# Designing a nanobody against a Streptomyces N-acetyltransferase

The target was a RimJ/RimL family protein N-acetyltransferase from Streptomyces, possibly a single domain of it. The site combined helical surfaces, neighboring strands and the amino terminus.

Target sequence: MASGACRSLARWAFDDAGLFRLELGHRVNNPASCRVAGAAGFAVEGLQRQKLEYDGVRHDVETHARLATDPEPAEAGRPARPPAT

Starting nanobody: QVQLQESGGGLVQAGGSLRLSCAASGGTSRILSTGWFRQAPGKEREFVAASLAGVDTTYYADSVRGRFTISRDNAKNTVYLEMNSLKPEDTAVYYCAAQRTLYLDHHDESSYDFWGQGTQVTVSS

The two are predicted to dock like this:
Amino acid sequence: MASGACRSLARWAFDDAGLFRLELGHRVNNPASCRVAGAAGFAVEGLQRQKLEYDGVRHDVETHARLATDPEPAEAGRPARPPAT
Amino acid sequence: QVQLQESGGGLVQAGGSLRLSCAASGGTSRILSTGWFRQAPGKEREFVAASLAGVDTTYYADSVRGRFTISRDNAKNTVYLEMNSLKPEDTAVYYCAAQRTLYLDHHDESSYDFWGQGTQVTVSS
């Protein structure tokens, strides 16, 4: 998933669905997914031990979250959105 | 609690079509992604398709790409799986599943928080 899709999902979740907190996870030592989460404004929060299982192997997950009150992340050539009040 | 109920399964001849429904209730605004899995007799449950809430992002397993279409009716809190060009190897119990936490790496069953009870699809030759 590209960071643009994550940003659009967050905007929908906060503005339309009325959620306050979104959670996102990816395998540890996955720098591509970590960059996607960071670019979409999801801050690192912790670790879920052996949360995901695929191909017969269990994987630790780095967790991220974004709050409705967090500033919207900047895009190339676009200023960051102020936090919701 | 989020509750998922599948419907629309049944018996269909090879080459035919079937439309499955997954109706969600009980806190549906918490759902970030809804997907379909299937389990054939003697096999492990496998990913079929997923749709993100609120955006036009969908994923398909290679075995169904081009034949199955996932779609969403937000007014009814319902996700659909339209299955075309059905083959006997599509015979399985189909499960609807939903994510509260979004996982970026894969659409494995371990990443889904809520599950329906399943609906049987049988494709005869």
């Amino acid at each position: 998933m590209a960071s643009g899709a994550c940003r659009s999902l967050a905007r929908w979740a906060f503005d339309d669905a009325g959620l306050f907190r979104l959670e996102l996870g990816h395998r540890v030592n996955n720098p591509a997914s970590c960059r996607v989460a960071g670019a979409a404004g999801f801050a690192v929060e912790g670790l879920q031990r052996q949360k995901l299982e695929y191909d017969g192997v269990r994987h630790d997950v780095e967790t991220h979250a974004r709050l409705a009150t967090d500033p919207e992340p900047a895009e190339a050539g676009r200023p960051a959105r102020p936090p919701a009040t | 609690q989020v509750q998922l109920q599948e419907s629309g399964g049944g018996l269909v001849q090879a080459g035919g079509s079937l439309r499955l429904s997954c109706a969600a209730s009980g806190g549906t605004s918490r759902i970030l992604s809804t997907g379909w899995f299937r389990q054939a007799p003697g096999k492990e449950r496998e990913f079929v398709a997923a749709s993100l809430a609120g955006v036009d992002t969908t994923y398909y397993a290679d075995s169904v790409r081009g034949r199955f279409t996932i779609s969403r009716d937000n007014a009814k809190n319902t996700v659909y799986l339209e299955m075309n060009s059905l083959k006997p190897e599509d015979t399985a119990v189909y499960y609807c599943a939903a994510q509260r936490t979004l996982y970026l790496d894969h659409h494995d069953e371990s990443s889904y928080d809520f599950w329906g009870q399943g609906t049987q699809v049988t494709v005869s030759s």

Residues are numbered sequentially along each chain, not by an antibody scheme. All structures and binding outcomes here are computer predictions, not measurements.

In the starting model, the binder's CDR3 loop ran alongside a target strand, with Leu102 and Leu104 making backbone hydrogen bonds to it. CDR2 lay against the target's Met1, Ser8 and Trp12, while CDR1 touched its Leu22. Each step altered the best design so far.

## The middle of CDR3 and nearby loops

With Y59V and L102H, the complex was predicted to be far looser than with the starting design. Binder Leu102 had rested on target Met1 and paired with the backbone of Glu23 and Gly25, while binder Tyr59 only grazed Met1. The variant could not be placed reliably. Polar histidine may have suited this spot poorly, but the changes were not tested separately.

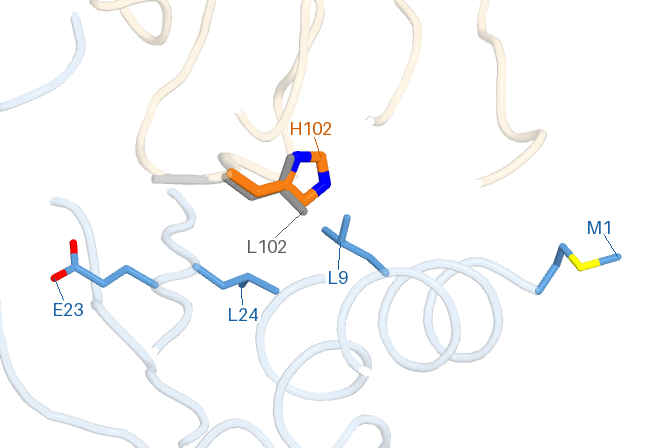
L102H near target Met1, Leu9, Glu23 and Leu24, with the old side chain gray, the new one orange and target residues blue. The close-ups each come from a single predicted structure, whose polar contacts are dashed; only those that persist from model to model count as bonds in the text.

D105L was classed as strongly reducing predicted affinity. Binder Asp105 had formed a salt bridge with target Arg27 and hydrogen bonds to its backbone, Asn30 and Ser33. Leucine merely leaned on target Tyr54, and its hydrocarbon side chain presumably could not satisfy this polar patch.

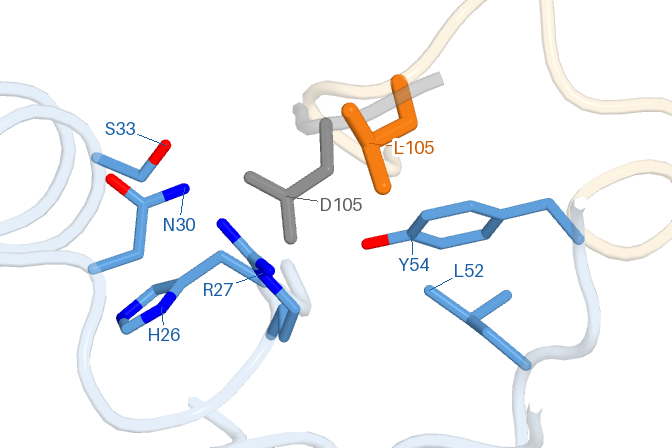
D105L with target His26, Arg27, Asn30, Ser33 and Tyr54.

The Y59F and L102Y mutant was expected to bind much less avidly than the best design so far. Binder Phe59 reached target Met1, and Tyr102 kept the backbone pairing while adding contact with target Leu9 and Leu24. These added contacts did not explain the decline.

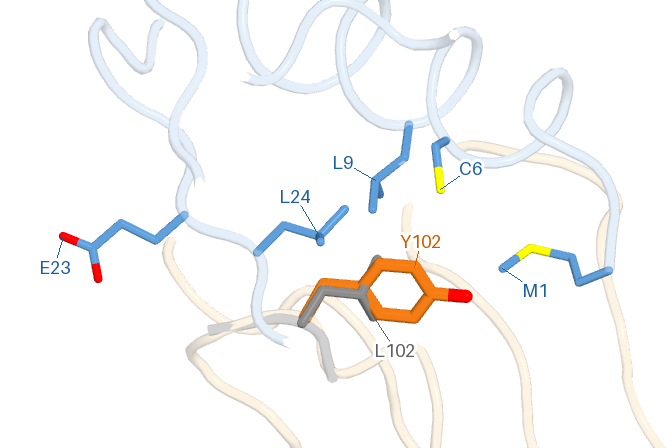
L102Y with target Met1, Leu9, Glu23 and Leu24.

Applied together, T101N and Y103W strongly disfavored modelled binding. Binder Asn101 lost threonine's hydrogen bond to target Glu23 and its contact with Leu24. Binder Trp103 still lay on target Gly25, Leu52 and Val61, but gave up tyrosine's hydrogen bond to Gln48 and its contact with Lys51. Either loss could have mattered.

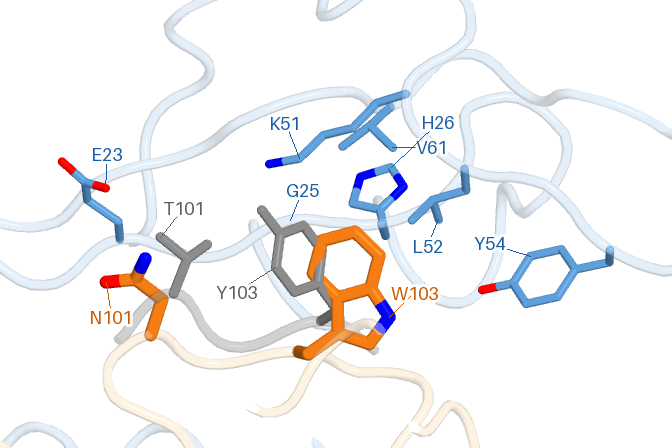
T101N and Y103W with target Glu23, Gly25, Lys51, Leu52 and Val61.

With L32K and R100Y, predicted affinity decreased. Binder Lys32 touched target Leu22 as leucine had, while Tyr100 lost arginine's marginal contact with target Glu23. A charge beside a hydrophobic residue may have been costly, though this pair could not establish that.

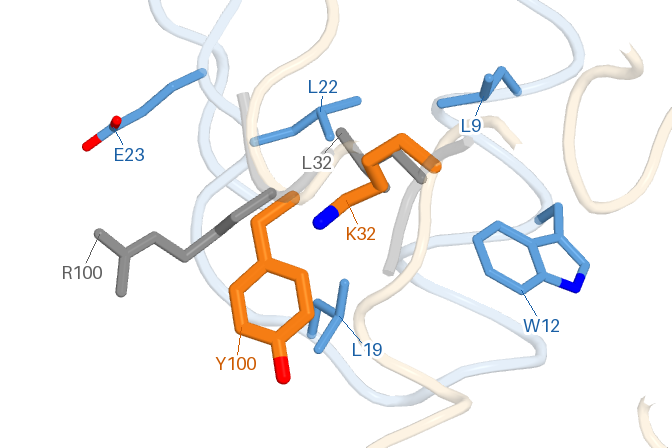
L32K and R100Y with target Trp12, Leu19, Leu22 and Glu23.

The L102G variant was computed to engage the target far less strongly than the best design so far, and it had no dependable bound position. Glycine removed the side chain that had met target Met1 and probably made the strand-pairing segment too flexible. This step isolated the importance of binder Leu102.

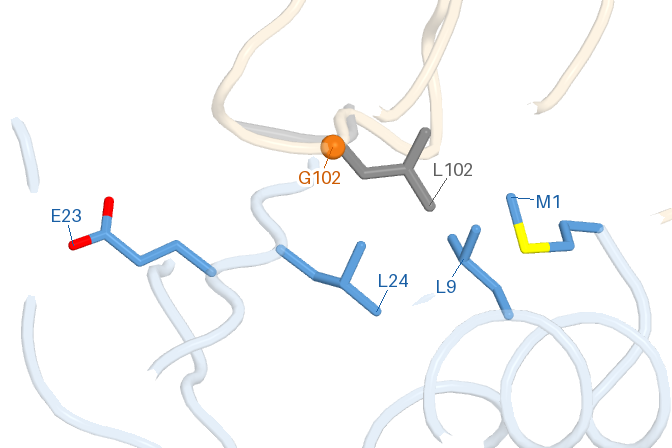
L102G with target Met1, Leu9, Glu23 and Leu24.

The complex bearing Y103D was predicted to be much looser. Binder Tyr103 had spanned target Gly25, Lys51, Leu52 and Val61 and hydrogen-bonded to Gln48, whereas aspartate touched only Leu52. A short, charged side chain apparently could not cover the surface that the ring had.

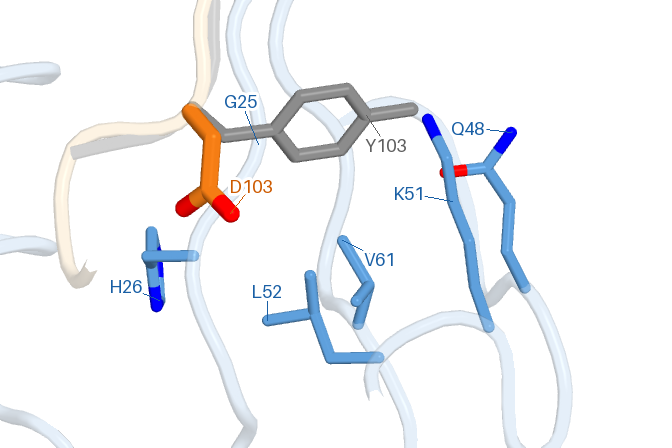
Y103D with target Gly25, Gln48, Lys51, Leu52 and Val61.

L104K also fell into the strongly affinity-reducing class in the predictions. Binder Leu104 had nestled among target Met1, Leu24, Ser33 and Val36, with its backbone bonded to Gly25. No reliable complex emerged with lysine, plausibly because burying a charge in this largely nonpolar pocket was unfavorable.

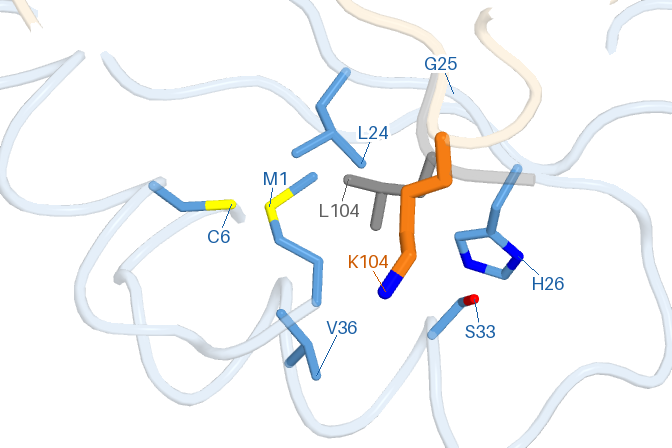
L104K with target Met1, Leu24, Gly25, Ser33 and Val36.

## The flanks of CDR3

The D108G mutant was expected to bind about as avidly as the best design so far. Glycine lost aspartate's contact with target Tyr54, while binder Leu102 and His106 picked up target Leu24 and Leu52, respectively. The aspartate seemed dispensable, but the change was not kept, and the starting design remained the reference.

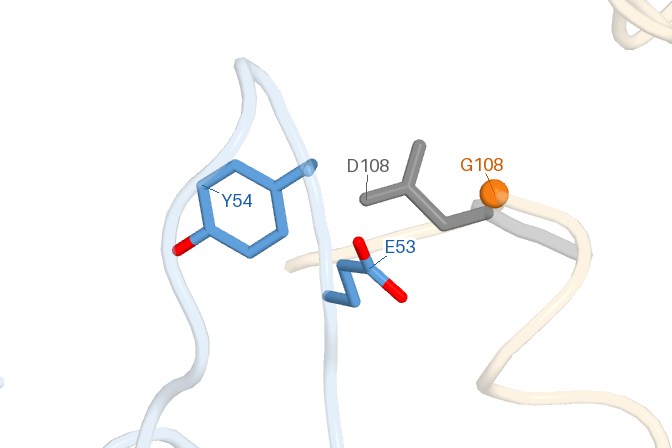
D108G with target Glu53 and Tyr54.

Q99A favored modelled binding and was carried forward. Neither glutamine nor alanine touched the target consistently, although binder Val55 gained contact with target Leu9. The benefit may have been indirect, with a smaller residue at the base of CDR3 letting the loops settle differently.

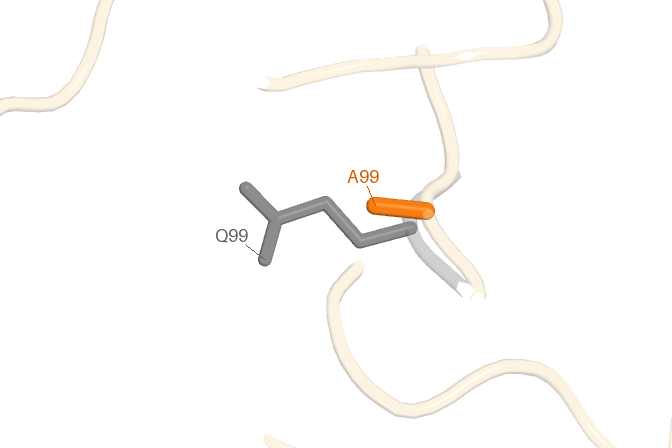
Q99A, with no target residue close enough to be drawn.

With D108V and S110D, predicted affinity increased, and both changes were kept. Binder Val108 lay against target Leu52 as well as Tyr54, a sensible setting for a hydrophobic side chain. Binder Asp110 preserved serine's contacts with target Lys51, Leu52 and Glu53. Meanwhile, binder Asp105 shifted toward target Leu52 and lost its Arg27 salt bridge and Asn30 hydrogen bond, so those were apparently not essential. The gain could not be assigned to either change alone.

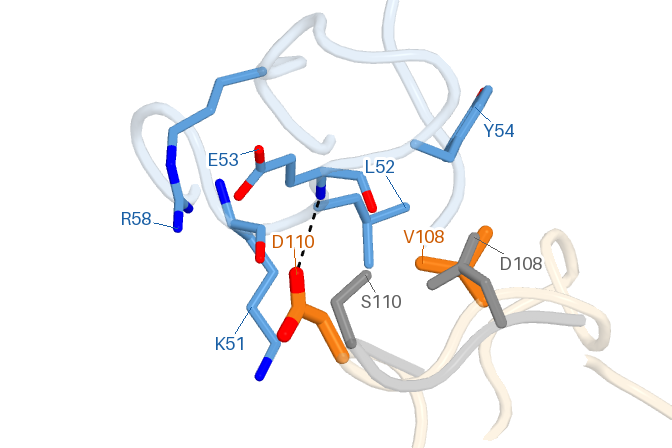
D108V and S110D with target Lys51, Leu52, Glu53 and Tyr54.

## CDR2 and the amino-terminal helix

The variant with V55M and T57V was computed to engage the target less strongly than the best design so far. Binder Met55 added target Ala5 to valine's contacts with Ser8 and Leu9, while position 57 still only brushed Ala5. The binder's Leu52 lost contact with target Leu9, hinting that the longer methionine had displaced the loop.

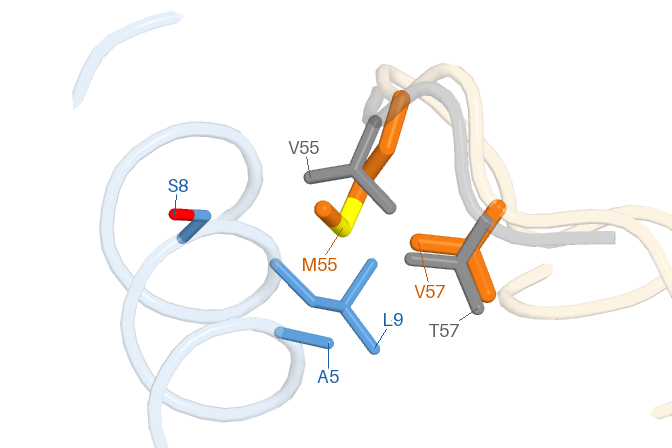
V55M and T57V with target Ala5, Ser8 and Leu9.

With A53L and G54T, the complex was predicted to be far looser. Binder Leu53 met target Trp12 as alanine had, and Thr54 lost glycine's faint contact with it. Binder Val55 came away from target Ser8 and Leu9, suggesting that the added bulk kept CDR2 from sitting close to the helix.

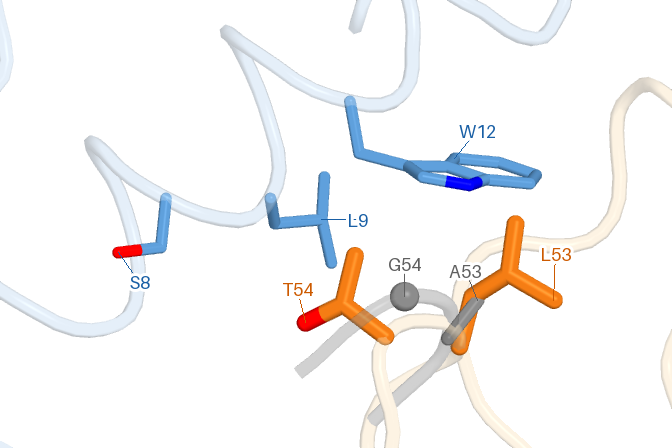
A53L and G54T with target Ser8, Leu9 and Trp12.

The pair L52F and R100T was classed as enhancing predicted affinity and joined the design. Binder Phe52 kept contact with target Met1 but not Leu9, which binder Leu102 now touched. Binder Tyr59 gained a hydrogen bond to the Met1 backbone, while Leu104 lost contact with that residue. Position 100 made no lasting contact before or after. Repacking around Met1 may have helped, though an indirect effect of removing arginine was also possible.

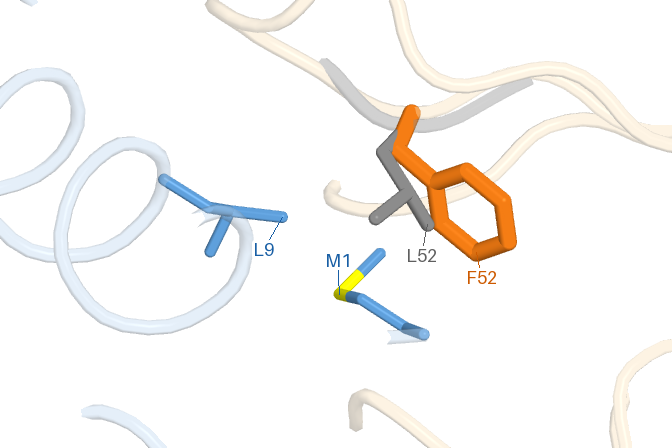
L52F with target Met1 and Leu9.

## CDR3 along the target's strands

The Y103F and D110A mutant was expected to bind less avidly than the best design so far. Binder Phe103 retained target Gly25, Lys51 and Val61 but, lacking a hydroxyl, lost the bond to Gln48. Binder Ala110 still touched target Leu52 but no longer hydrogen-bonded to Lys51 or Glu53. Polar anchoring thus seemed to matter, although the share of each change was unclear.

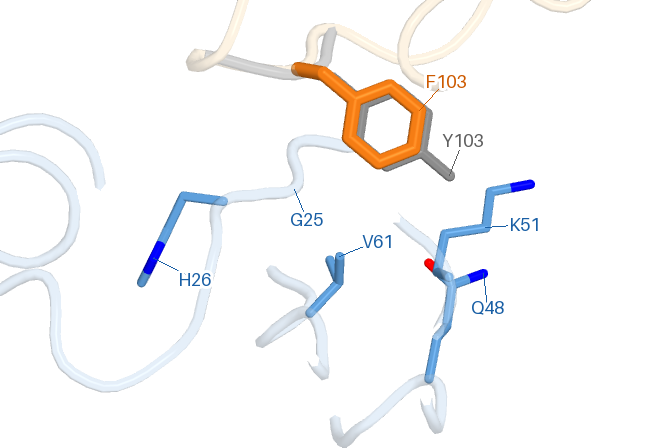
Y103F with target Gly25, Gln48, Lys51 and Val61.

Applied to the best design so far, D105N disfavored modelled binding. Binder Asp105 had by then been hydrogen-bonded to target Tyr54 and the Arg27 backbone, and had rested against Leu52. Asparagine bonded to target Ser33 instead, and binder Val108 lost target Leu52. Together with D105L, this suggested a preference for the carboxylate even without a salt bridge.

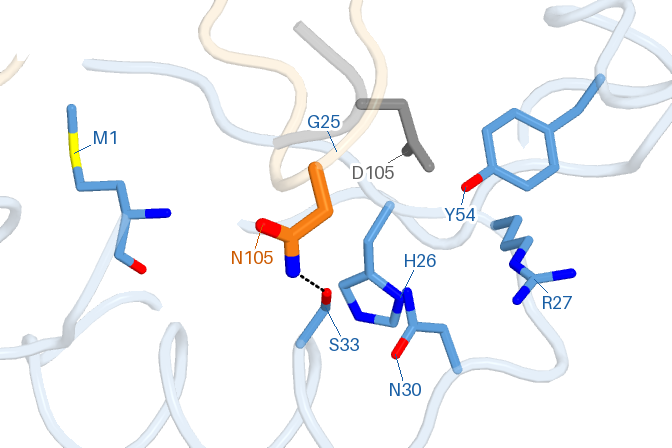
D105N with target Arg27, Asn30, Ser33 and Tyr54.

With G54L and Y103F, predicted affinity decreased sharply. Binder Leu54 gained contact with target Trp12, but Phe103 again lost Gln48, and Leu102 left target Leu9. Both designs that replaced Gly54 fared much worse, consistent with a need for glycine's small size or flexibility, though neither tested it alone.

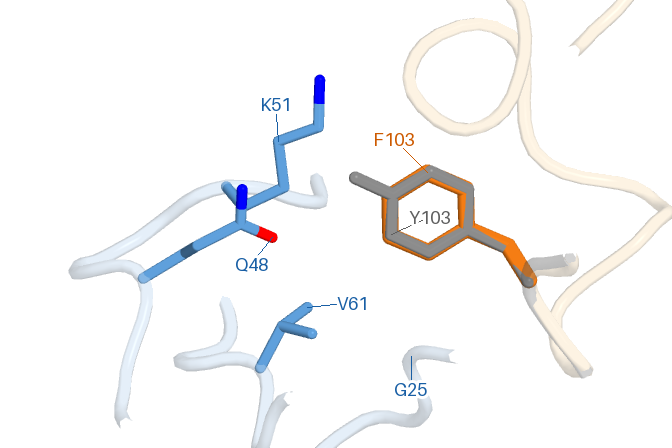
Y103F with target Gly25, Gln48, Lys51 and Val61.

## What the target wants from a binder

The best design overall carried L52F, Q99A, R100T, D108V and S110D. It had a confidently modelled interface and was predicted to bind far better than the start.

Final nanobody: QVQLQESGGGLVQAGGSLRLSCAASGGTSRILSTGWFRQAPGKEREFVAASFAGVDTTYYADSVRGRFTISRDNAKNTVYLEMNSLKPEDTAVYYCAAATTLYLDHHVEDSYDFWGQGTQVTVSS

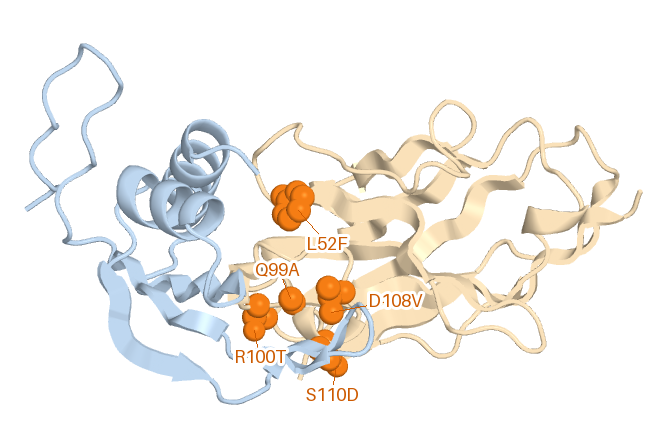
The whole final complex, with the target pale blue, the binder pale orange and side chains that differ from the start as orange spheres.

The predictions favored an intact CDR3 core paired with the target's Glu23 to Gly25 strand. In the binder, that meant leucines at 102 and 104 for the hydrophobic surface around target Leu24, a tyrosine at 103 whose hydroxyl reached target Gln48, and aspartate at 105. Binder Thr101 added a hydrogen bond to target Glu23.

Around that core, the predictions favored alanine at binder position 99 and, as pairs, Val108 with Asp110 and Phe52 with Thr100. These placed hydrophobic side chains against target Leu52, Tyr54 and Met1 while preserving a hydrogen bond to the Glu53 backbone. They argued against glycine at binder position 102, charge at 103 or 104, loss of the carboxylate at 105 and, more tentatively, added bulk at 53 to 55, where CDR2 met the helix.